User: The target is a DUF2383 domain-containing protein from Mycoplasmatota.

Target sequence: MAENKNALDELNKGCTIGIEAINSLMNKVNNHELKNTLEKLLKIYDKIEDKIHVQYNKYSGEEPHEIGSFEKVMTNYMSNMKTMMDHTDSKIVEVILQGINMGIIEGRKIINNKKIDKAVEKLLKEFIDDQEKIIEDLKKYL

Starting minibinder: SKEEIKEELEEELEEAKEEYEELSAEYLAAREAGDDPELEDELFDENNQVFVKILSIERKLAEVNN

Expert: All structures and binding changes discussed here are computed predictions, not experimental observations.

User: What happens in the first round, with N48V in the binder's second helix?

Expert: It is predicted to diminish binding sharply. N48 rests against the target's Q98 and hydrogen-bonds to its N101, whereas the valine variant cannot be placed reliably on the target. Valine has no polar group to offer, so the missing hydrogen bond is a plausible cause. The starting design remains the template.

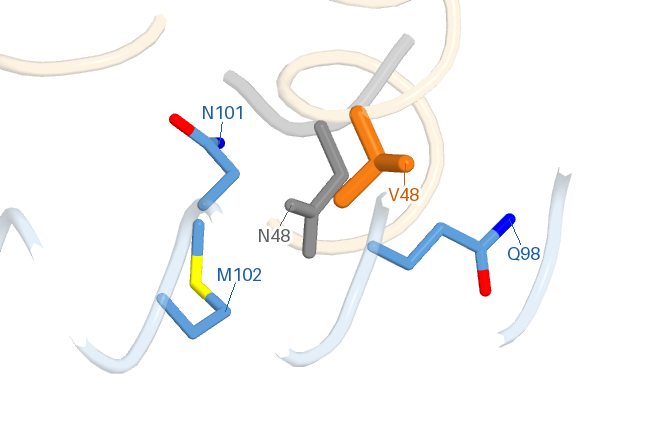
N48V near the target's Q98, N101 and M102, with the old side chain in gray, the new one in orange and target residues in blue. In every panel, a dashed line is a polar contact in that particular model; only those that persist from model to model count as bonds in the text.

User: What about S24T, in the first helix?

Expert: This change is predicted to boost binding. Serine only grazes the target's I105, while threonine sits against it. The extra methyl group probably gives that hydrophobic side chain more surface to meet. Although the binder's L55 loses contact with the target's L142, the variant with T24 becomes the template.

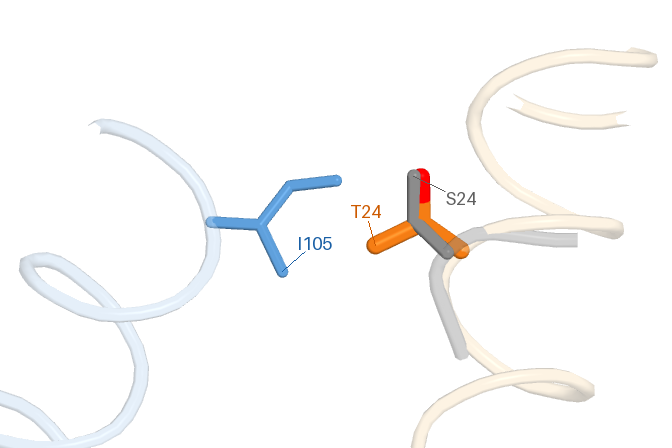
S24T beside the target's I105.

User: How do Y27L and F51L fare together?

Expert: Predicted binding is greatly diminished, and the template stays. Y27, in the first helix, only brushes the target's V73, M102 and E106, but F51, in the second, lies against its L97, N101 and I135. With two leucines, no dependable arrangement emerges. Losing the broad F51 ring may matter more, though the pair cannot establish that.

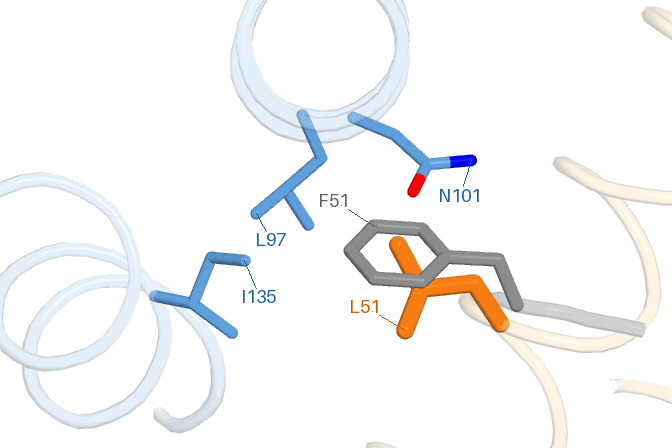
F51L with the target's L97, N101 and I135.

User: And N48W with E58G, both in the second helix?

Expert: The pair is predicted to diminish binding severely and is dropped. Where the binder would sit becomes uncertain. In the template, N48 hydrogen-bonds to the target's N101, and E58 forms a salt bridge with its K139, despite lying near the like-charged E136. Tryptophan may be too bulky to stand in for asparagine, while glycine removes the charge and tends to loosen helices.

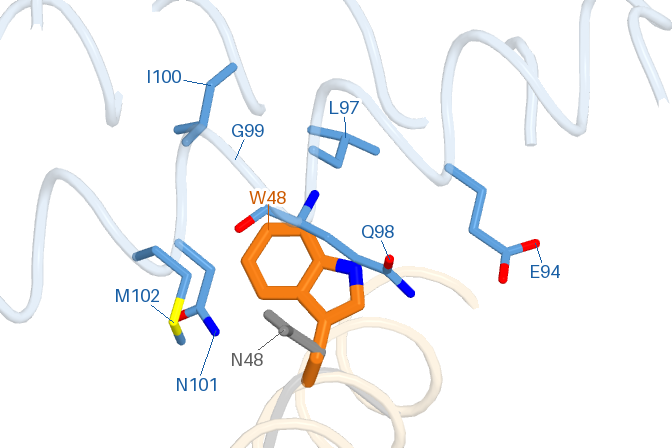
N48W laid onto the earlier design's pose, among target residues including Q98, N101 and M102.

User: What do T24D and N47D do, one in each helix?

Expert: They are predicted to diminish binding by a wide margin, so neither is kept. The contacts hardly explain it: position 24 still meets the target's I105, position 47 still hydrogen-bonds to its N101, and the binder's F44 gains contact with the target's V73. One possibility is the cost of partly burying negative charges, especially beside a hydrophobic isoleucine.

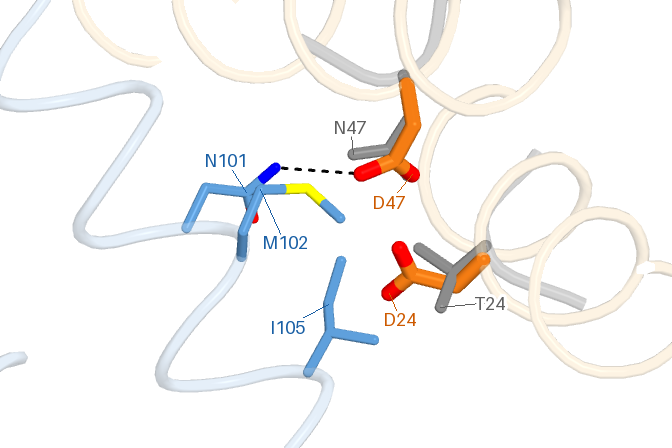
N47D and T24D with the target's N101, M102 and I105.

User: Suppose the second helix takes F51V and R59F?

Expert: Expected binding is heavily diminished, and the template stands. F51 covers the target's L97, N101 and I135, while R59 lies along its K140 and hydrogen-bonds to the backbone of its L142. The variant has no trustworthy placement. Valine is much shorter than the ring it replaces, and a phenylalanine side chain cannot make arginine's hydrogen bond, so either could be responsible.

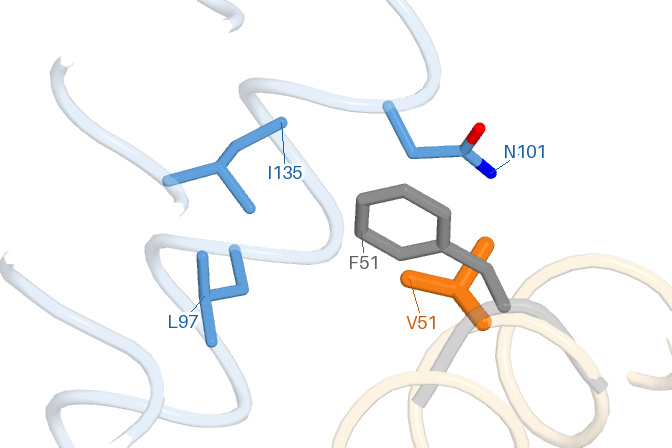
F51V laid onto the earlier design's pose, near the target's L97, N101 and I135.

User: What is the outcome for Y27F with E58Y?

Expert: Together they are predicted to diminish binding strongly and are set aside. Y27 skims the target's V73, M102 and E106, and phenylalanine skims only E106. Tyrosine at 58 leans on the target's K139 but cannot reproduce glutamate's salt bridge. The binder's F44 gains contact with the target's V73, which may be poor compensation for a lost charge pair and hydroxyl.

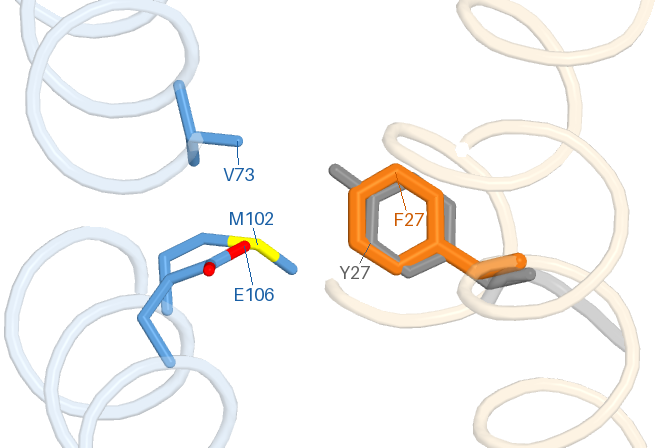
Y27F near the target's V73, M102 and E106.

User: How about Y20F, in the first helix?

Expert: Binding is predicted to stay about the same. Y20 both touches the target's N101 and hydrogen-bonds to it, while phenylalanine keeps only the ring contact. The hydroxyl therefore seems dispensable, perhaps because the binder's N47 and N48 also hydrogen-bond to that residue. The template retains Y20.

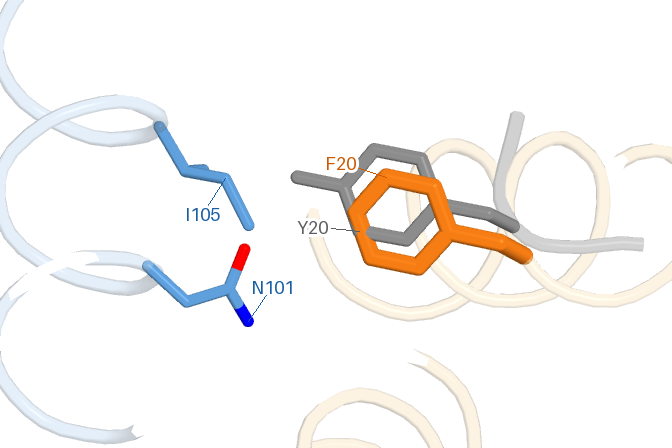
Y20F with the target's N101 and I105.

User: What does F51M do on its own?

Expert: It is predicted to diminish binding greatly. Methionine keeps phenylalanine's contacts with the target's L97 and N101, but exchanges I135 for Q98. The binder's Y27 also picks up the target's I105. This single change suggests that hydrophobicity is not enough at 51: a broad, rigid ring seems to span L97 and I135 better than a flexible chain. F51 stays.

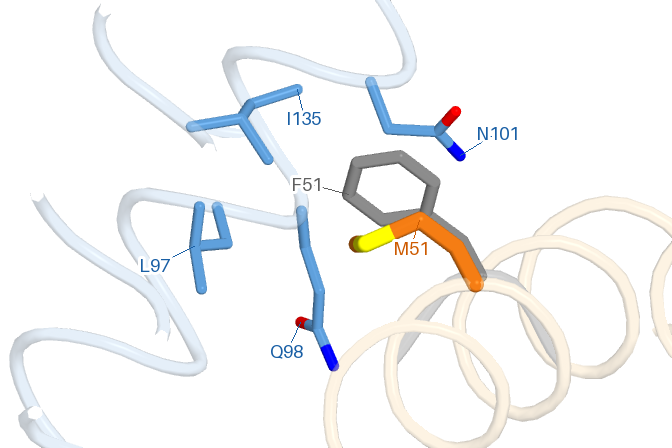
F51M among the target's L97, Q98, N101 and I135.

User: And R31Q in the first helix, with D41F in the second?

Expert: A boost in binding is predicted. R31 hydrogen-bonds to the target's S69 and forms a salt bridge with its E106, but sits near its positive K109. Neutral glutamine hydrogen-bonds to both E106 and K109, plausibly relieving repulsion. D41 has no consistent target contact in the template, and phenylalanine just reaches the target's N80. Neither change can take sole credit, and both enter the template.

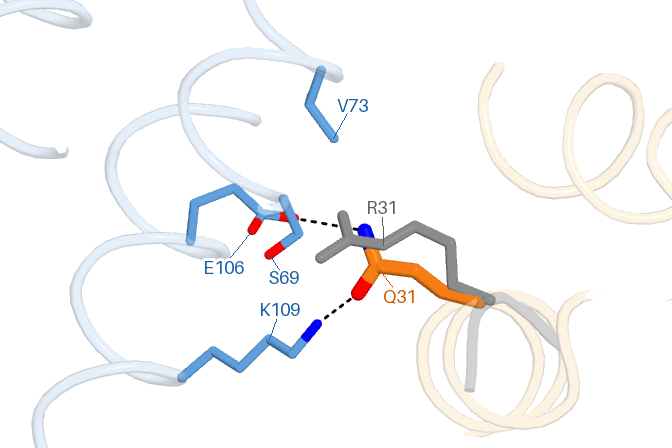
R31Q with the target's S69, V73, E106 and K109.

User: What comes of F51L with L55Q, a helical turn apart?

Expert: Binding is predicted to diminish drastically, so the template is unchanged. F51 and L55 both contact the target's L97 and I135, with F51 also meeting its N101 and L55 its K139. The variant finds no convincing position. Shrinking one side chain and making the other polar probably undermines their shared hydrophobic patch.

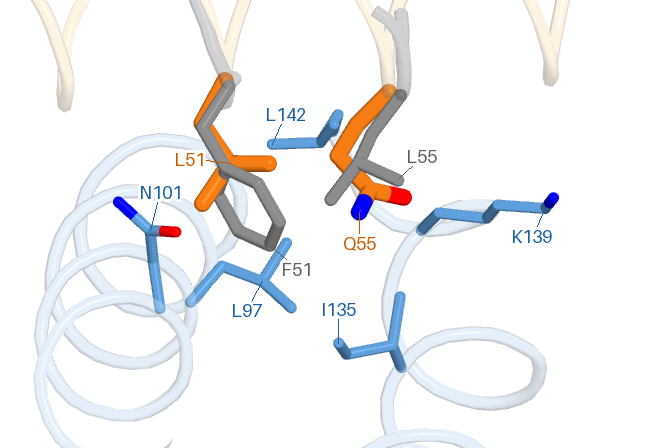
L55Q and F51L laid onto the earlier design's pose, near the target's L97, N101, I135, K139 and L142.

User: How does the second helix respond to F44W and L55D?

Expert: These are predicted to diminish binding steeply and are not carried forward. F44 touches the target's M102, and tryptophan adds its Y77 and N80. At 55, aspartate keeps the target's K139 but gives up leucine's contacts with L97 and I135. A charge probably suits that hydrophobic surface poorly, although the larger ring at 44 could also contribute.

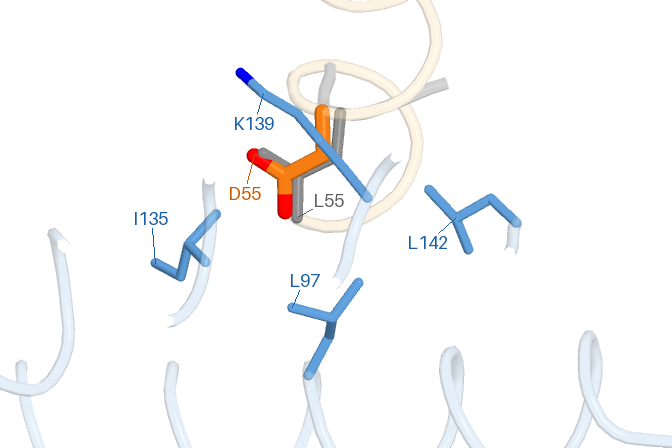
L55D with the target's L97, I135, K139 and L142.

User: What about the neighboring changes F51S and V52A?

Expert: Modelled binding is much diminished, and the pair is discarded. The binder adopts a different pose. F51 had covered the target's L97, N101 and I135, and V52 its E94, Q98 and L142. Now serine hydrogen-bonds to the target's E132, which alanine scarcely reaches. The small replacements seem to offer too little nonpolar surface to hold the original arrangement.

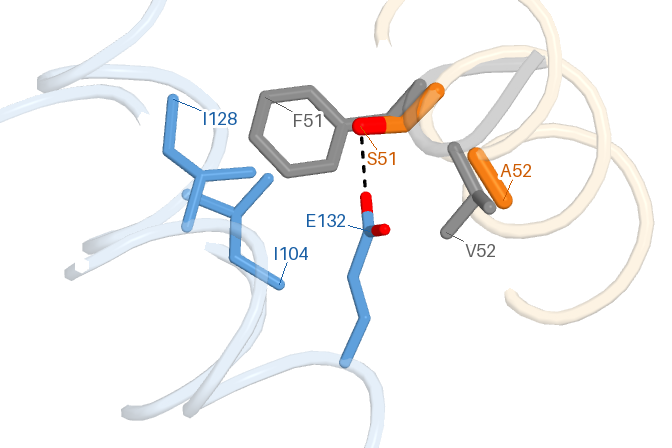
F51S and V52A, with the old binder laid onto the new pose, near the target's I104, I128 and E132.

User: And L28I in the first helix, with F41W in the second?

Expert: The prediction leaves binding essentially unchanged. Isoleucine keeps leucine's contact with the target's I105 and adds its K109, while tryptophan rests on the target's N80, which phenylalanine only grazes. These similar side chains seem tolerated together, but their added contacts bring no clear gain. The template keeps L28 and F41.

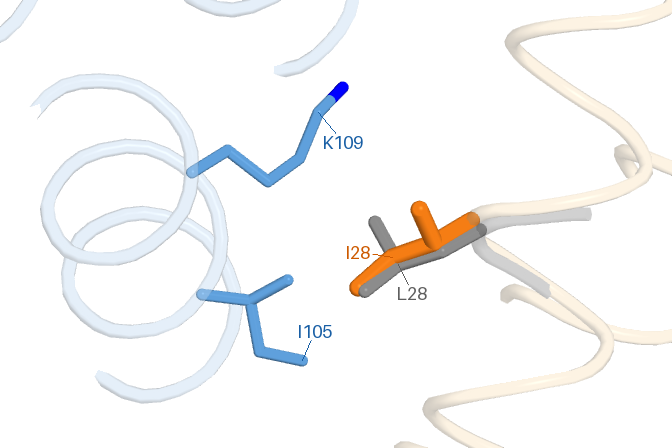
L28I beside the target's I105 and K109.

User: What follows from N47P and R59K?

Expert: The combination is predicted to diminish binding substantially and is not adopted. Proline loses asparagine's hydrogen bond to the target's N101. Lysine keeps arginine's contact with the target's K140 and hydrogen-bonds to the backbone there and at L142. The binder's Q31 and F44 gain contacts with the target's K109 and N76, respectively, but F51 loses the target's L97. Proline distorting the second helix is a likely, though unisolated, cause.

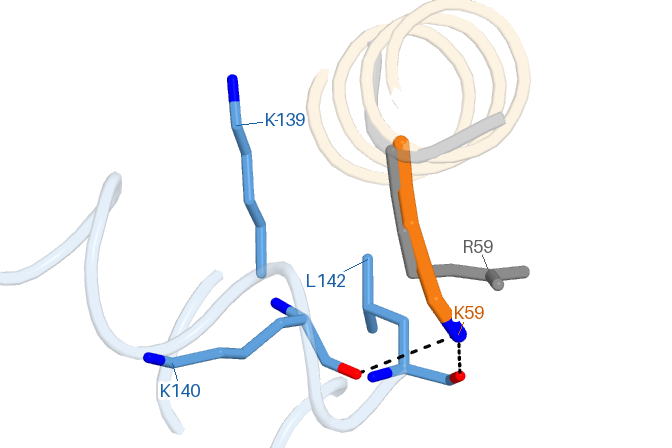
R59K with the target's K139, K140 and L142.

User: What does S1G do, at the binder's N-terminus?

Expert: No appreciable shift in binding is predicted. Neither serine nor glycine makes lasting contact with the target from this loop position, so the interface presumably has little to gain or lose. The template keeps S1.

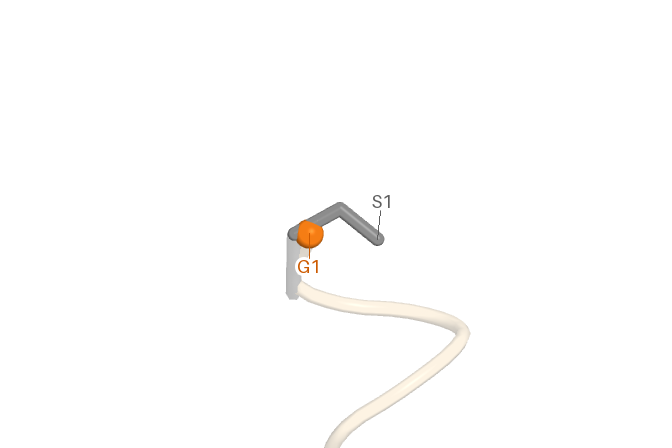
S1G, with no target residue close enough to be drawn.

User: How about F44I with L55V?

Expert: This pair is predicted to boost binding. Isoleucine preserves phenylalanine's contact with the target's M102. Valine keeps leucine's contacts with the target's L97, I135 and K139 and adds L142. Elsewhere, the binder's Y27 now meets the target's I105 and hydrogen-bonds to its E106, and R59 gains contact with the target's K139. Smaller hydrophobic side chains may let the helices settle more snugly, though their separate effects are unknown. Both join the template.

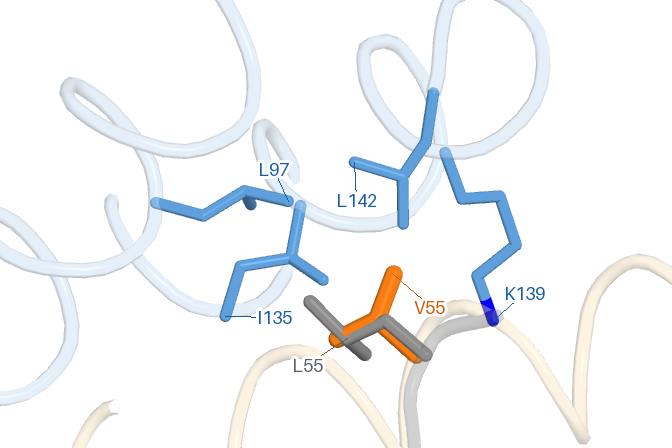
L55V among the target's L97, I135, K139 and L142.

User: And V52T?

Expert: Predicted binding holds roughly steady. Valine touches the target's E94, Q98 and L142. The similarly shaped threonine keeps E94 and L142 and hydrogen-bonds to Q98, while the binder's V55 loses contact with the target's I135. The gain and loss may offset each other, and V52 remains.

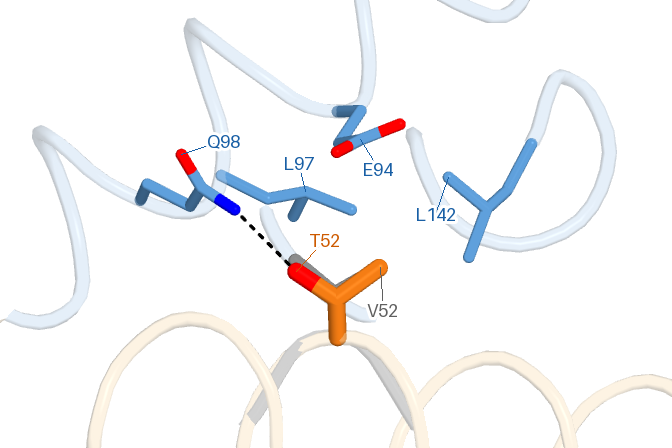
V52T with the target's E94, L97, Q98 and L142.

User: Which design comes out best overall?

Expert: The template carrying S24T, R31Q, D41F, F44I and L55V. These changes are predicted to boost binding greatly over the start, and the interface is modelled with confidence.

Final sequence: SKEEIKEELEEELEEAKEEYEELTAEYLAAQEAGDDPELEFELIDENNQVFVKIVSIERKLAEVNN

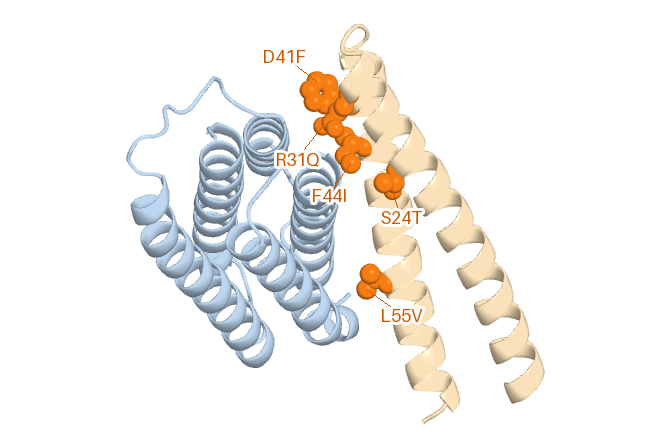
The whole final complex, with the target in pale blue, the binder in pale orange and side chains that differ from the start as orange spheres.

User: What does this target want from a binder?

Expert: The predictions favor hydrophobic cover for the target's L97 and I135, supplied by the binder's F51 and a compact nonpolar residue such as V55. Beside them, position 52 accepts valine or threonine. They also favor keeping N48, and probably N47, as neutral hydrogen-bond partners for the target's N101, while position 20 manages without its hydroxyl.

Along the first helix, the preferred design puts T24 and Y27 against the target's I105, and neutral Q31 between its oppositely charged E106 and K109. In the second helix, I44 meets the target's M102, F41 rests on its N76, and E58 pairs with its K139. Apart from T24, the evidence for these choices comes from combined changes.

The clearest things to avoid are methionine at 51 and valine at 48. Paired changes also argue against other small replacements for F51, polar or charged residues at 55, aspartates at 24 and 47, and proline or glycine within the second helix.